Fitting a nanobody to a DUF6817 domain-containing protein

The site on this target, a DUF6817 domain-containing protein from Xenorhabdus, posed a problem of mixed chemistry. Aromatic and aliphatic side chains lay among histidines and acidic groups, so a binder had to cover greasy surface without leaving polar atoms stripped of water and unpaired. The structures and outcomes described here were all computed, and none was measured at the bench.

Target sequence: MNLLSQIALSYEIDKSKIYGRHHSAHLIQTAGLLRKHGCRKEVIAAGLIHSIYDSNSIYQNNGVPITDRKNIIDITNKEIEELAYYYSLAHVLEDYNHLVSTIFPKRLIGDLADILVCDIIEQIIWCVDEKKIFTYQDAYEHLHKLSPVISYCRESIKVDYYHYLQTSLS

Starting nanobody sequence: EVQLVESGGGLVQPGGSLRLSCAASGFTFSSYTMSWVRQAPGKGLEWIGRISTSGSTAYNPSLKSLVTISRDNSKNTLYLQMNSLRAEDTATYYCARHGAHSPYIAYWGQGTTVTVSS

Predicted structure:
Amino acid sequence: MNLLSQIALSYEIDKSKIYGRHHSAHLIQTAGLLRKHGCRKEVIAAGLIHSIYDSNSIYQNNGVPITDRKNIIDITNKEIEELAYYYSLAHVLEDYNHLVSTIFPKRLIGDLADILVCDIIEQIIWCVDEKKIFTYQDAYEHLHKLSPVISYCRESIKVDYYHYLQTSLS
Amino acid sequence: EVQLVESGGGLVQPGGSLRLSCAASGFTFSSYTMSWVRQAPGKGLEWIGRISTSGSTAYNPSLKSLVTISRDNSKNTLYLQMNSLRAEDTATYYCARHGAHSPYIAYWGQGTTVTVSS
Repeated sequence: MNLLSQIALSYEIDKSKIYGRHHSAHLIQTAGLLRKHGCRKEVIAAGLIHSIYDSNSIYQNNGVPITDRKNIIDITNKEIEELAYYYSLAHVLEDYNHLVSTIFPKRLIGDLADILVCDIIEQIIWCVDEKKIFTYQDAYEHLHKLSPVISYCRESIKVDYYHYLQTSLS
Repeated sequence: EVQLVESGGGLVQPGGSLRLSCAASGFTFSSYTMSWVRQAPGKGLEWIGRISTSGSTAYNPSLKSLVTISRDNSKNTLYLQMNSLRAEDTATYYCARHGAHSPYIAYWGQGTTVTVSS
């Protein structure tokens, strides 16, 4: 049984479609981008579950409660869960300068930056390129906010970021 | 704390029109893309449309002719105008804010119920 199936059985996630797909499709595709860029298996797995603690997401009425982190560690491991936990703080705080300077443990910043950028790029591929729900001008509004984390990313992820950033400006 | 409070729902006859409002607080409203979504009884969520920080709109193609989204940044208020309403438009309508780093919806309100009854 894969990671998402185990979590879905316990926490009733993935009940709705937004933008013509279930949220699990986004999670799978984000993990796929991380794999394509050669990220470690722990980072890929964290990408697969990066939103599990989102309690006010329209994709899921209840996320995994923070009191249940032990269960997620048991299903995954400590490193994967820690990445998913700190990733969830990006959704709550929404301040990348503060996240990088104060909140994210220094040892994790590179891995979290890779997940953040691949998360956004995956959404651009789906919502802008495939479904045309958003424009590249809309994509710019999300891409430029990522600038505080970009220097921490793997080189191939930086290249993708600047490609999409340039496209959004043309 | 992010708060989104929808209003303006109620009973309307088929063919009628209705304008829903969403009062936003706890964040810089003008800095976020906003959406409307709905949920018919017993159904999943359906995205209606969004409006960017610059006022650019996009709509679910199946609803495009029936709806108009607007925003008033000076009043921290999002609007949904619905016309030519049908029984299948009966739903709870939610105002939603997108995440800062993602076009995905991060927060939603409690909703306002629209009933279209012949």

Residues are numbered sequentially along each chain, not by an antibody scheme. In the starting model, the binder's CDR3 loop reached target residues including Y19, E94, Q123, F134 and H142. CDR2 met target I133, F134 and D138, while several framework residues leaned on target I58. Each design was made from the best one so far, called the parent sequence.

What A100G in CDR3 did to predicted binding was weaken it. The alanine had rested against target E94. Glycine gave that up and made a backbone hydrogen bond to target H142, while binder H101 picked up target L146. Losing the methyl group, and loosening the loop, probably cost more than these contacts returned. Alanine stayed.

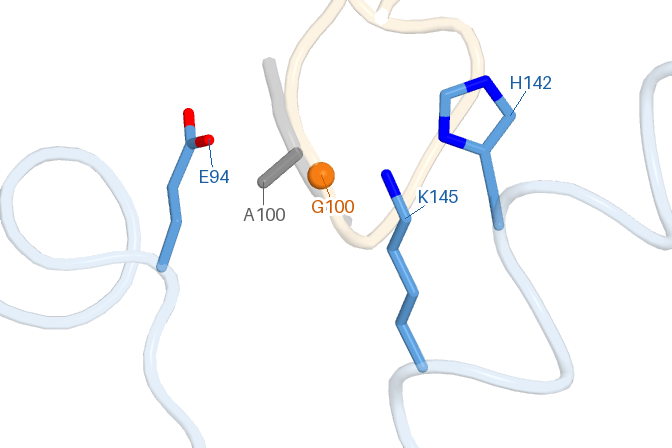
A100G beside target E94, H142 and K145, with the old side chain in gray, the new residue in orange and the target's residues in blue. Each close-up shows one of several predicted models, with close polar atoms joined by dashes; the text goes by what most predictions agree on, which may be fewer bonds.

The next change paired R50K in CDR2 with R97F in CDR3, and the modelled hold on the target became far looser. Binder R50 had touched target F134 and formed a salt bridge with D138, while binder R97 had bridged to target E94. The variant could not be placed reliably, so its contacts were unknown. Phenylalanine cannot form a salt bridge and lysine has less reach than arginine, so either replacement might have contributed. Neither was kept.

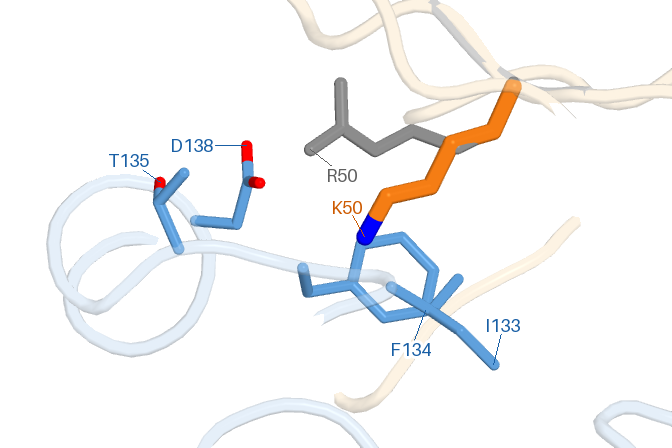
R50K, overlaid on the parent's pose, near target I133, F134, T135 and D138.

What P103L in CDR3 produced was tighter predicted binding. Proline had lain against target Q123, F134 and H142, with a backbone hydrogen bond to Y19. Leucine preserved all of this, reached target C127 and D138, and added a backbone bond to Q123. Elsewhere, binder T53 and G99 gained hydrogen bonds to target E141 and H142, respectively. Leucine probably filled the pocket more completely, and unlike proline it has a backbone NH to donate. This design became the parent sequence.

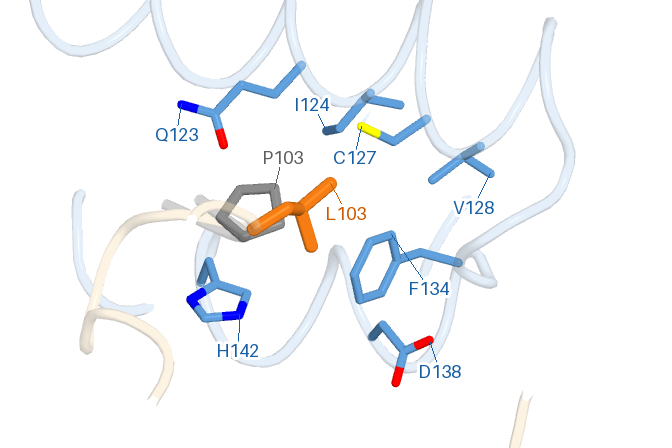
P103L among target Q123, C127, F134, D138 and H142.

Here is what R97T and L103V, both in CDR3, did to the binder: they sharply lowered its computed affinity. No dependable pose emerged. Threonine could not reproduce the salt bridge to target E94, and the shorter valine may have left space where leucine had met target C127 and F134. Both designs lacking binder R97 had fared badly, which suggested that it mattered, although neither changed it alone. The parent sequence stood.

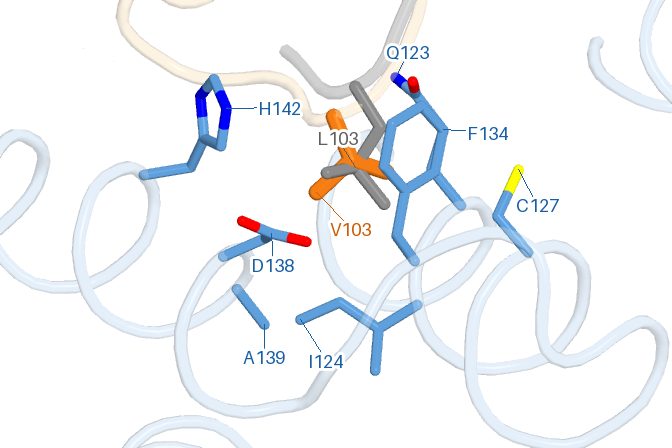
L103V shown with target Q123, C127, F134 and H142.

For Y104F in CDR3, the prediction was essentially no change in binding. Removing the hydroxyl cost the hydrogen bond to target R21, and contacts with I18 and H23 went too. The ring still sat among target Y19, H26, Y59 and Q123, and its backbone now bonded to Q123. The ring therefore seemed to matter more than its hydroxyl, though new contacts between binder H101 and target H91 may have compensated. Tyrosine was retained.

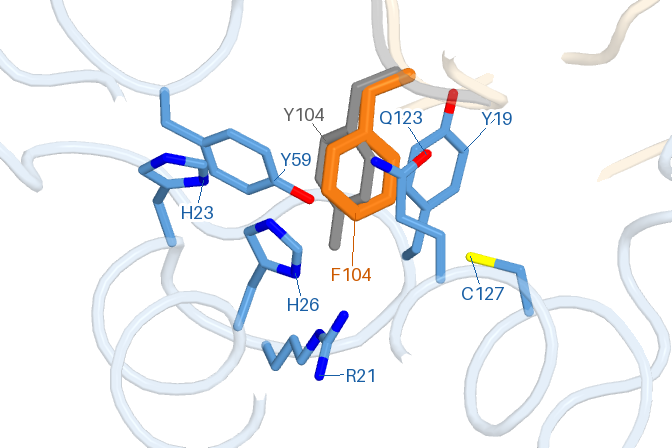
Y104F among target Y19, R21, H26, Y59 and Q123.

With the parent sequence as the baseline, Y104K lowered predicted affinity. Lysine formed a salt bridge with target D119 and hydrogen bonds to target H26 and H50, but abandoned the tyrosine's contacts with I18, Y19, R21 and H23. Burying a charge means removing its water, and the new partners apparently did not repay both that expense and the loss of a broad ring. The replacement was dropped.

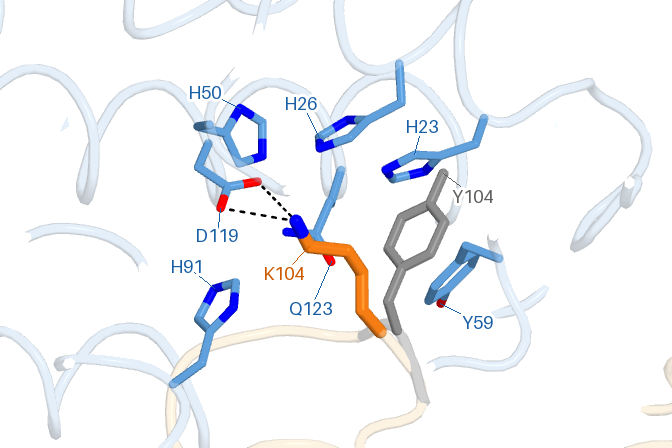
Y104K near target H26, H50, Y59, D119 and Q123.

What L103T did to binding, in the model, was weaken it. Threonine hydrogen-bonded to target Q123 and touched Y19 and F134, but lacked leucine's reach to C127, D138 and H142. The bonds from binder T53 and G99 that had arrived with leucine also vanished. A small polar side chain seemed a poor substitute for hydrophobic bulk here, and leucine remained.

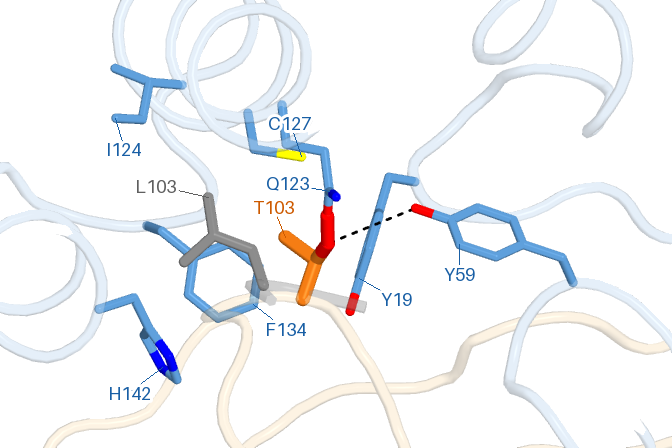
L103T beside target Y19, Q123, C127, F134 and H142.

The change Y32N, in CDR1, left the predicted hold neither appreciably tighter nor looser. Tyrosine had only grazed target E94, and asparagine found no lasting partner. A position on the rim presumably had little to lose. The parent sequence was unchanged.

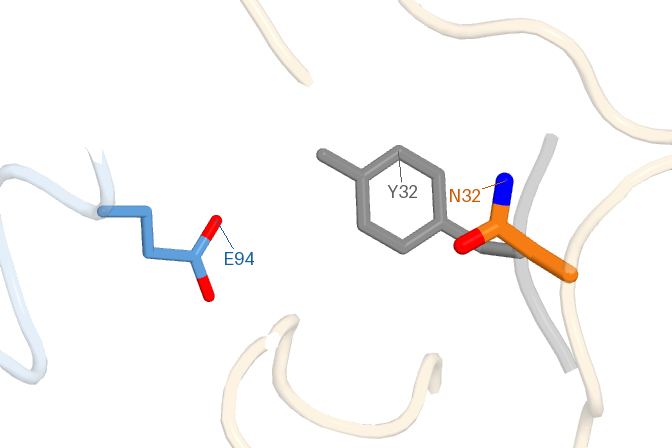
Y32N shown with target E94.

What S102F and I105L produced together in CDR3 was weaker computed binding. Serine had hydrogen-bonded to target Q123 and, through its backbone, to H142. Phenylalanine traded those bonds for packing against target Q123, I124, F134 and H142, while leucine at 105 met target I58 just as isoleucine had. The binder shifted, and its T53, G99 and A100 lost hydrogen bonds. Crowding at 102 was a plausible cause, but the two effects could not be separated. Both replacements were discarded.

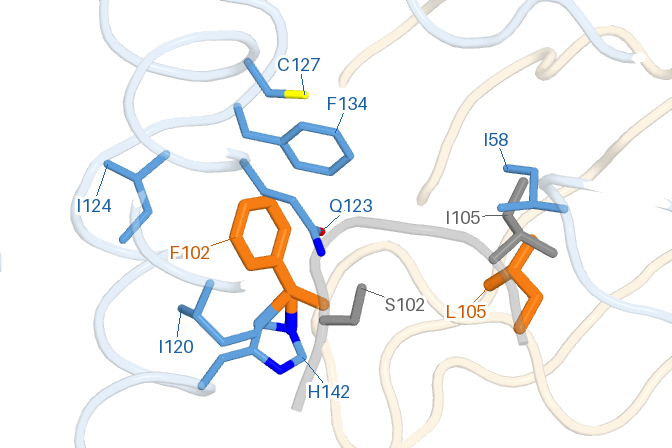
S102F and I105L with target I58, Q123, I124, F134 and H142.

Here is what I105F did: it greatly raised predicted affinity. Isoleucine at this CDR3 position had touched only target I58, whereas phenylalanine spanned I18, Y19 and I58. The larger, flat side chain probably covered a hydrophobic patch that isoleucine and leucine could reach only in part. As the sole replacement, it could be credited with the gain, and it joined P103L in the parent sequence.

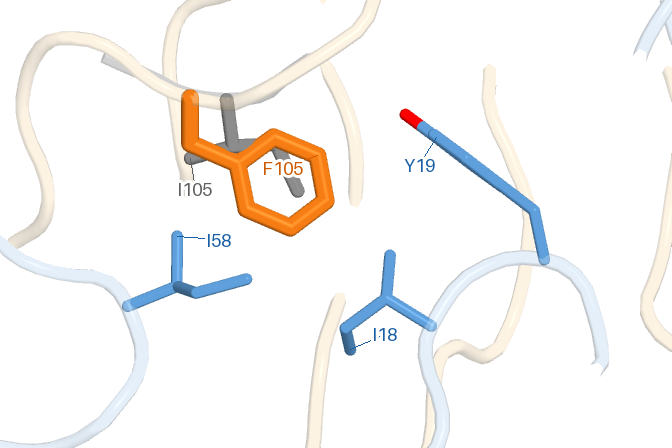
I105F beside target I18, Y19 and I58.

For R50H in CDR2, the predicted call was about the same binding as before. Histidine lost the salt bridge to target D138, kept contact with F134 and added I133. A positive charge thus appeared dispensable at this position, perhaps because ring packing made up the difference. The parent sequence kept its arginine.

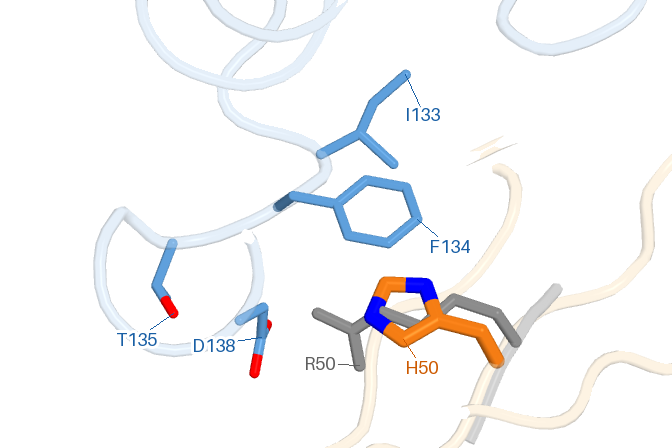
R50H near target I133, F134, T135 and D138.

Against that parent sequence, T33E in CDR1 with S102E in CDR3 lowered the expected affinity. Binder T33 had hydrogen-bonded to target E141. Glutamate there bonded to target H142, but brought a negative charge close to D138 and E141. Glutamate at binder position 102 lost serine's bond to target Q123 and approached D119, another acid. Repulsion at either position or both probably explained the result, and the pair was not carried forward.

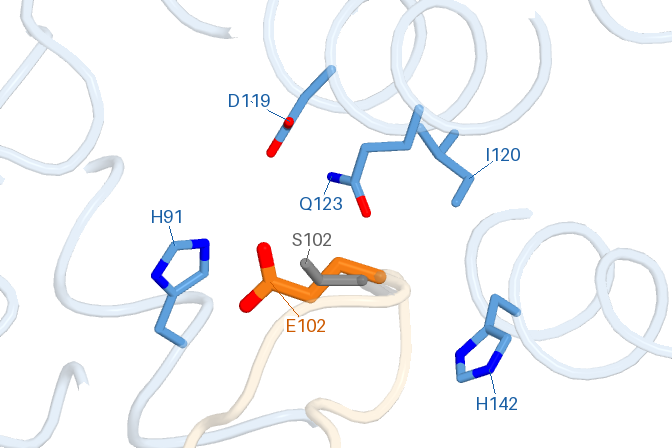
S102E among target H91, D119, Q123 and H142.

What R50Y and A58G, both in CDR2, did to modelled binding was strengthen it. Tyrosine stayed against target F134 and exchanged the salt bridge with D138 for packing and a hydrogen bond to that same residue. Binder position 58 merely brushed target I133 before and after. Binder S52 also gained a hydrogen bond to target D138, and binder T33 gained one to target H142. The contacts pointed toward tyrosine, whose ring and hydroxyl suit a greasy surface next to an acid, but glycine might have helped the backbone settle. Both entered the parent sequence.

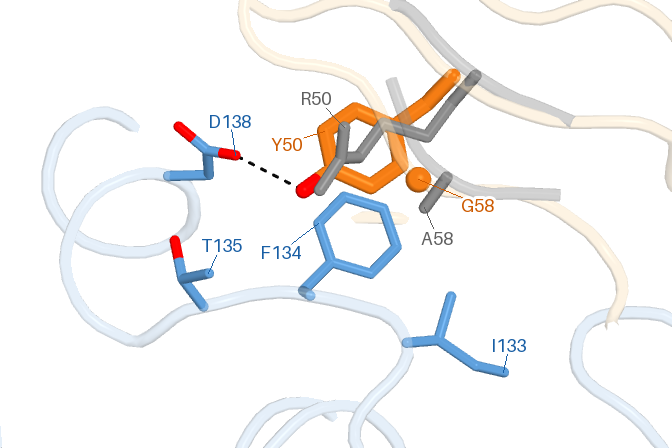
R50Y and A58G near target I133, F134, T135 and D138.

The next change combined Y50G in CDR2 with Y104R in CDR3, and the computed grip was much looser. Glycine surrendered the contacts with target F134 and D138, and binder T33 and S56 lost hydrogen bonds. Arginine left the tyrosine's site by target I18, Y19 and H26, lying instead against Y59 and H91 and forming salt bridges with D54 and D119. As with lysine at 104, new ion pairs apparently failed to offset lost packing, although the damage could not be assigned to either replacement alone. Both tyrosines stayed.

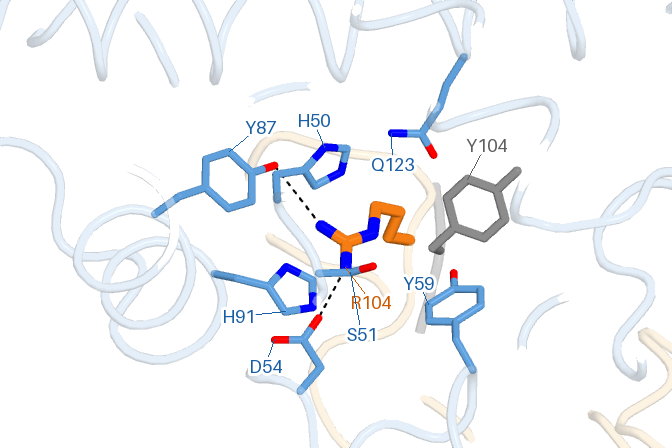
Y104R near target D54, Y59, H91 and Q123.

What S54M in CDR2 produced was practically unaltered predicted binding. Serine had made only glancing contact with target D138, and methionine made no consistent contact at all. Binder S52 lost its hydrogen bond to target D138 at no evident cost, perhaps because that acid had other partners. The replacement was not adopted.

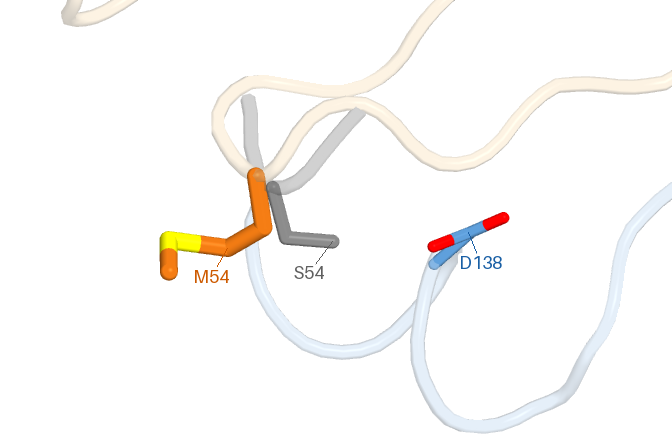
S54M shown with target D138.

The best design overall carried R50Y, A58G, P103L and I105F. It was predicted to bind far better than the starting nanobody, and its interface was modelled with confidence.

Final sequence: EVQLVESGGGLVQPGGSLRLSCAASGFTFSSYTMSWVRQAPGKGLEWIGYISTSGSTGYNPSLKSLVTISRDNSKNTLYLQMNSLRAEDTATYYCARHGAHSLYFAYWGQGTTVTVSS

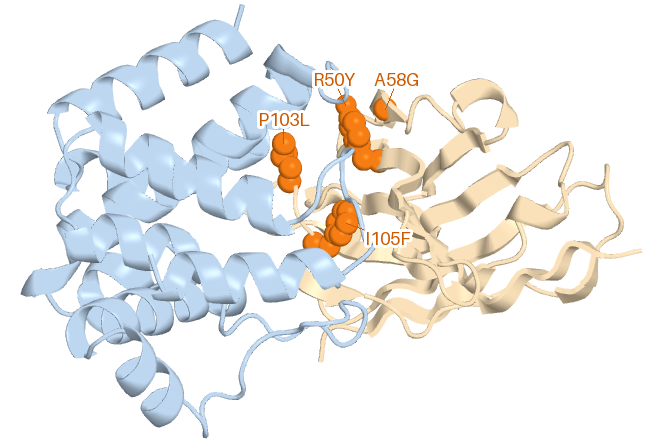
The whole final complex, with the target in pale blue, the binder in pale orange and the side chains that differ from the start as orange spheres.

The predictions favored a binder built around a hydrophobic stretch of CDR3: leucine at 103 against target Q123, C127, F134 and H142, an aromatic ring at 104 beside target Y19 and H26, and phenylalanine at 105 over target I18 and Y19. In CDR2 they favored tyrosine at 50, tested together with glycine at 58, while small hydroxyl-bearing residues at binder positions 33, 52, 53 and 56 bonded to target D138 and E141. Alanine was preferred to glycine at 100. Keeping arginine at 97 and serine at 102 looked prudent, though that evidence came only from paired replacements, while binder positions 32 and 54 tolerated the changes tried.

The predictions argued against shrinking binder residue 103, exchanging the ring at 104 for a positive charge even where salt bridges formed, and placing acids near target D119, D138 and E141.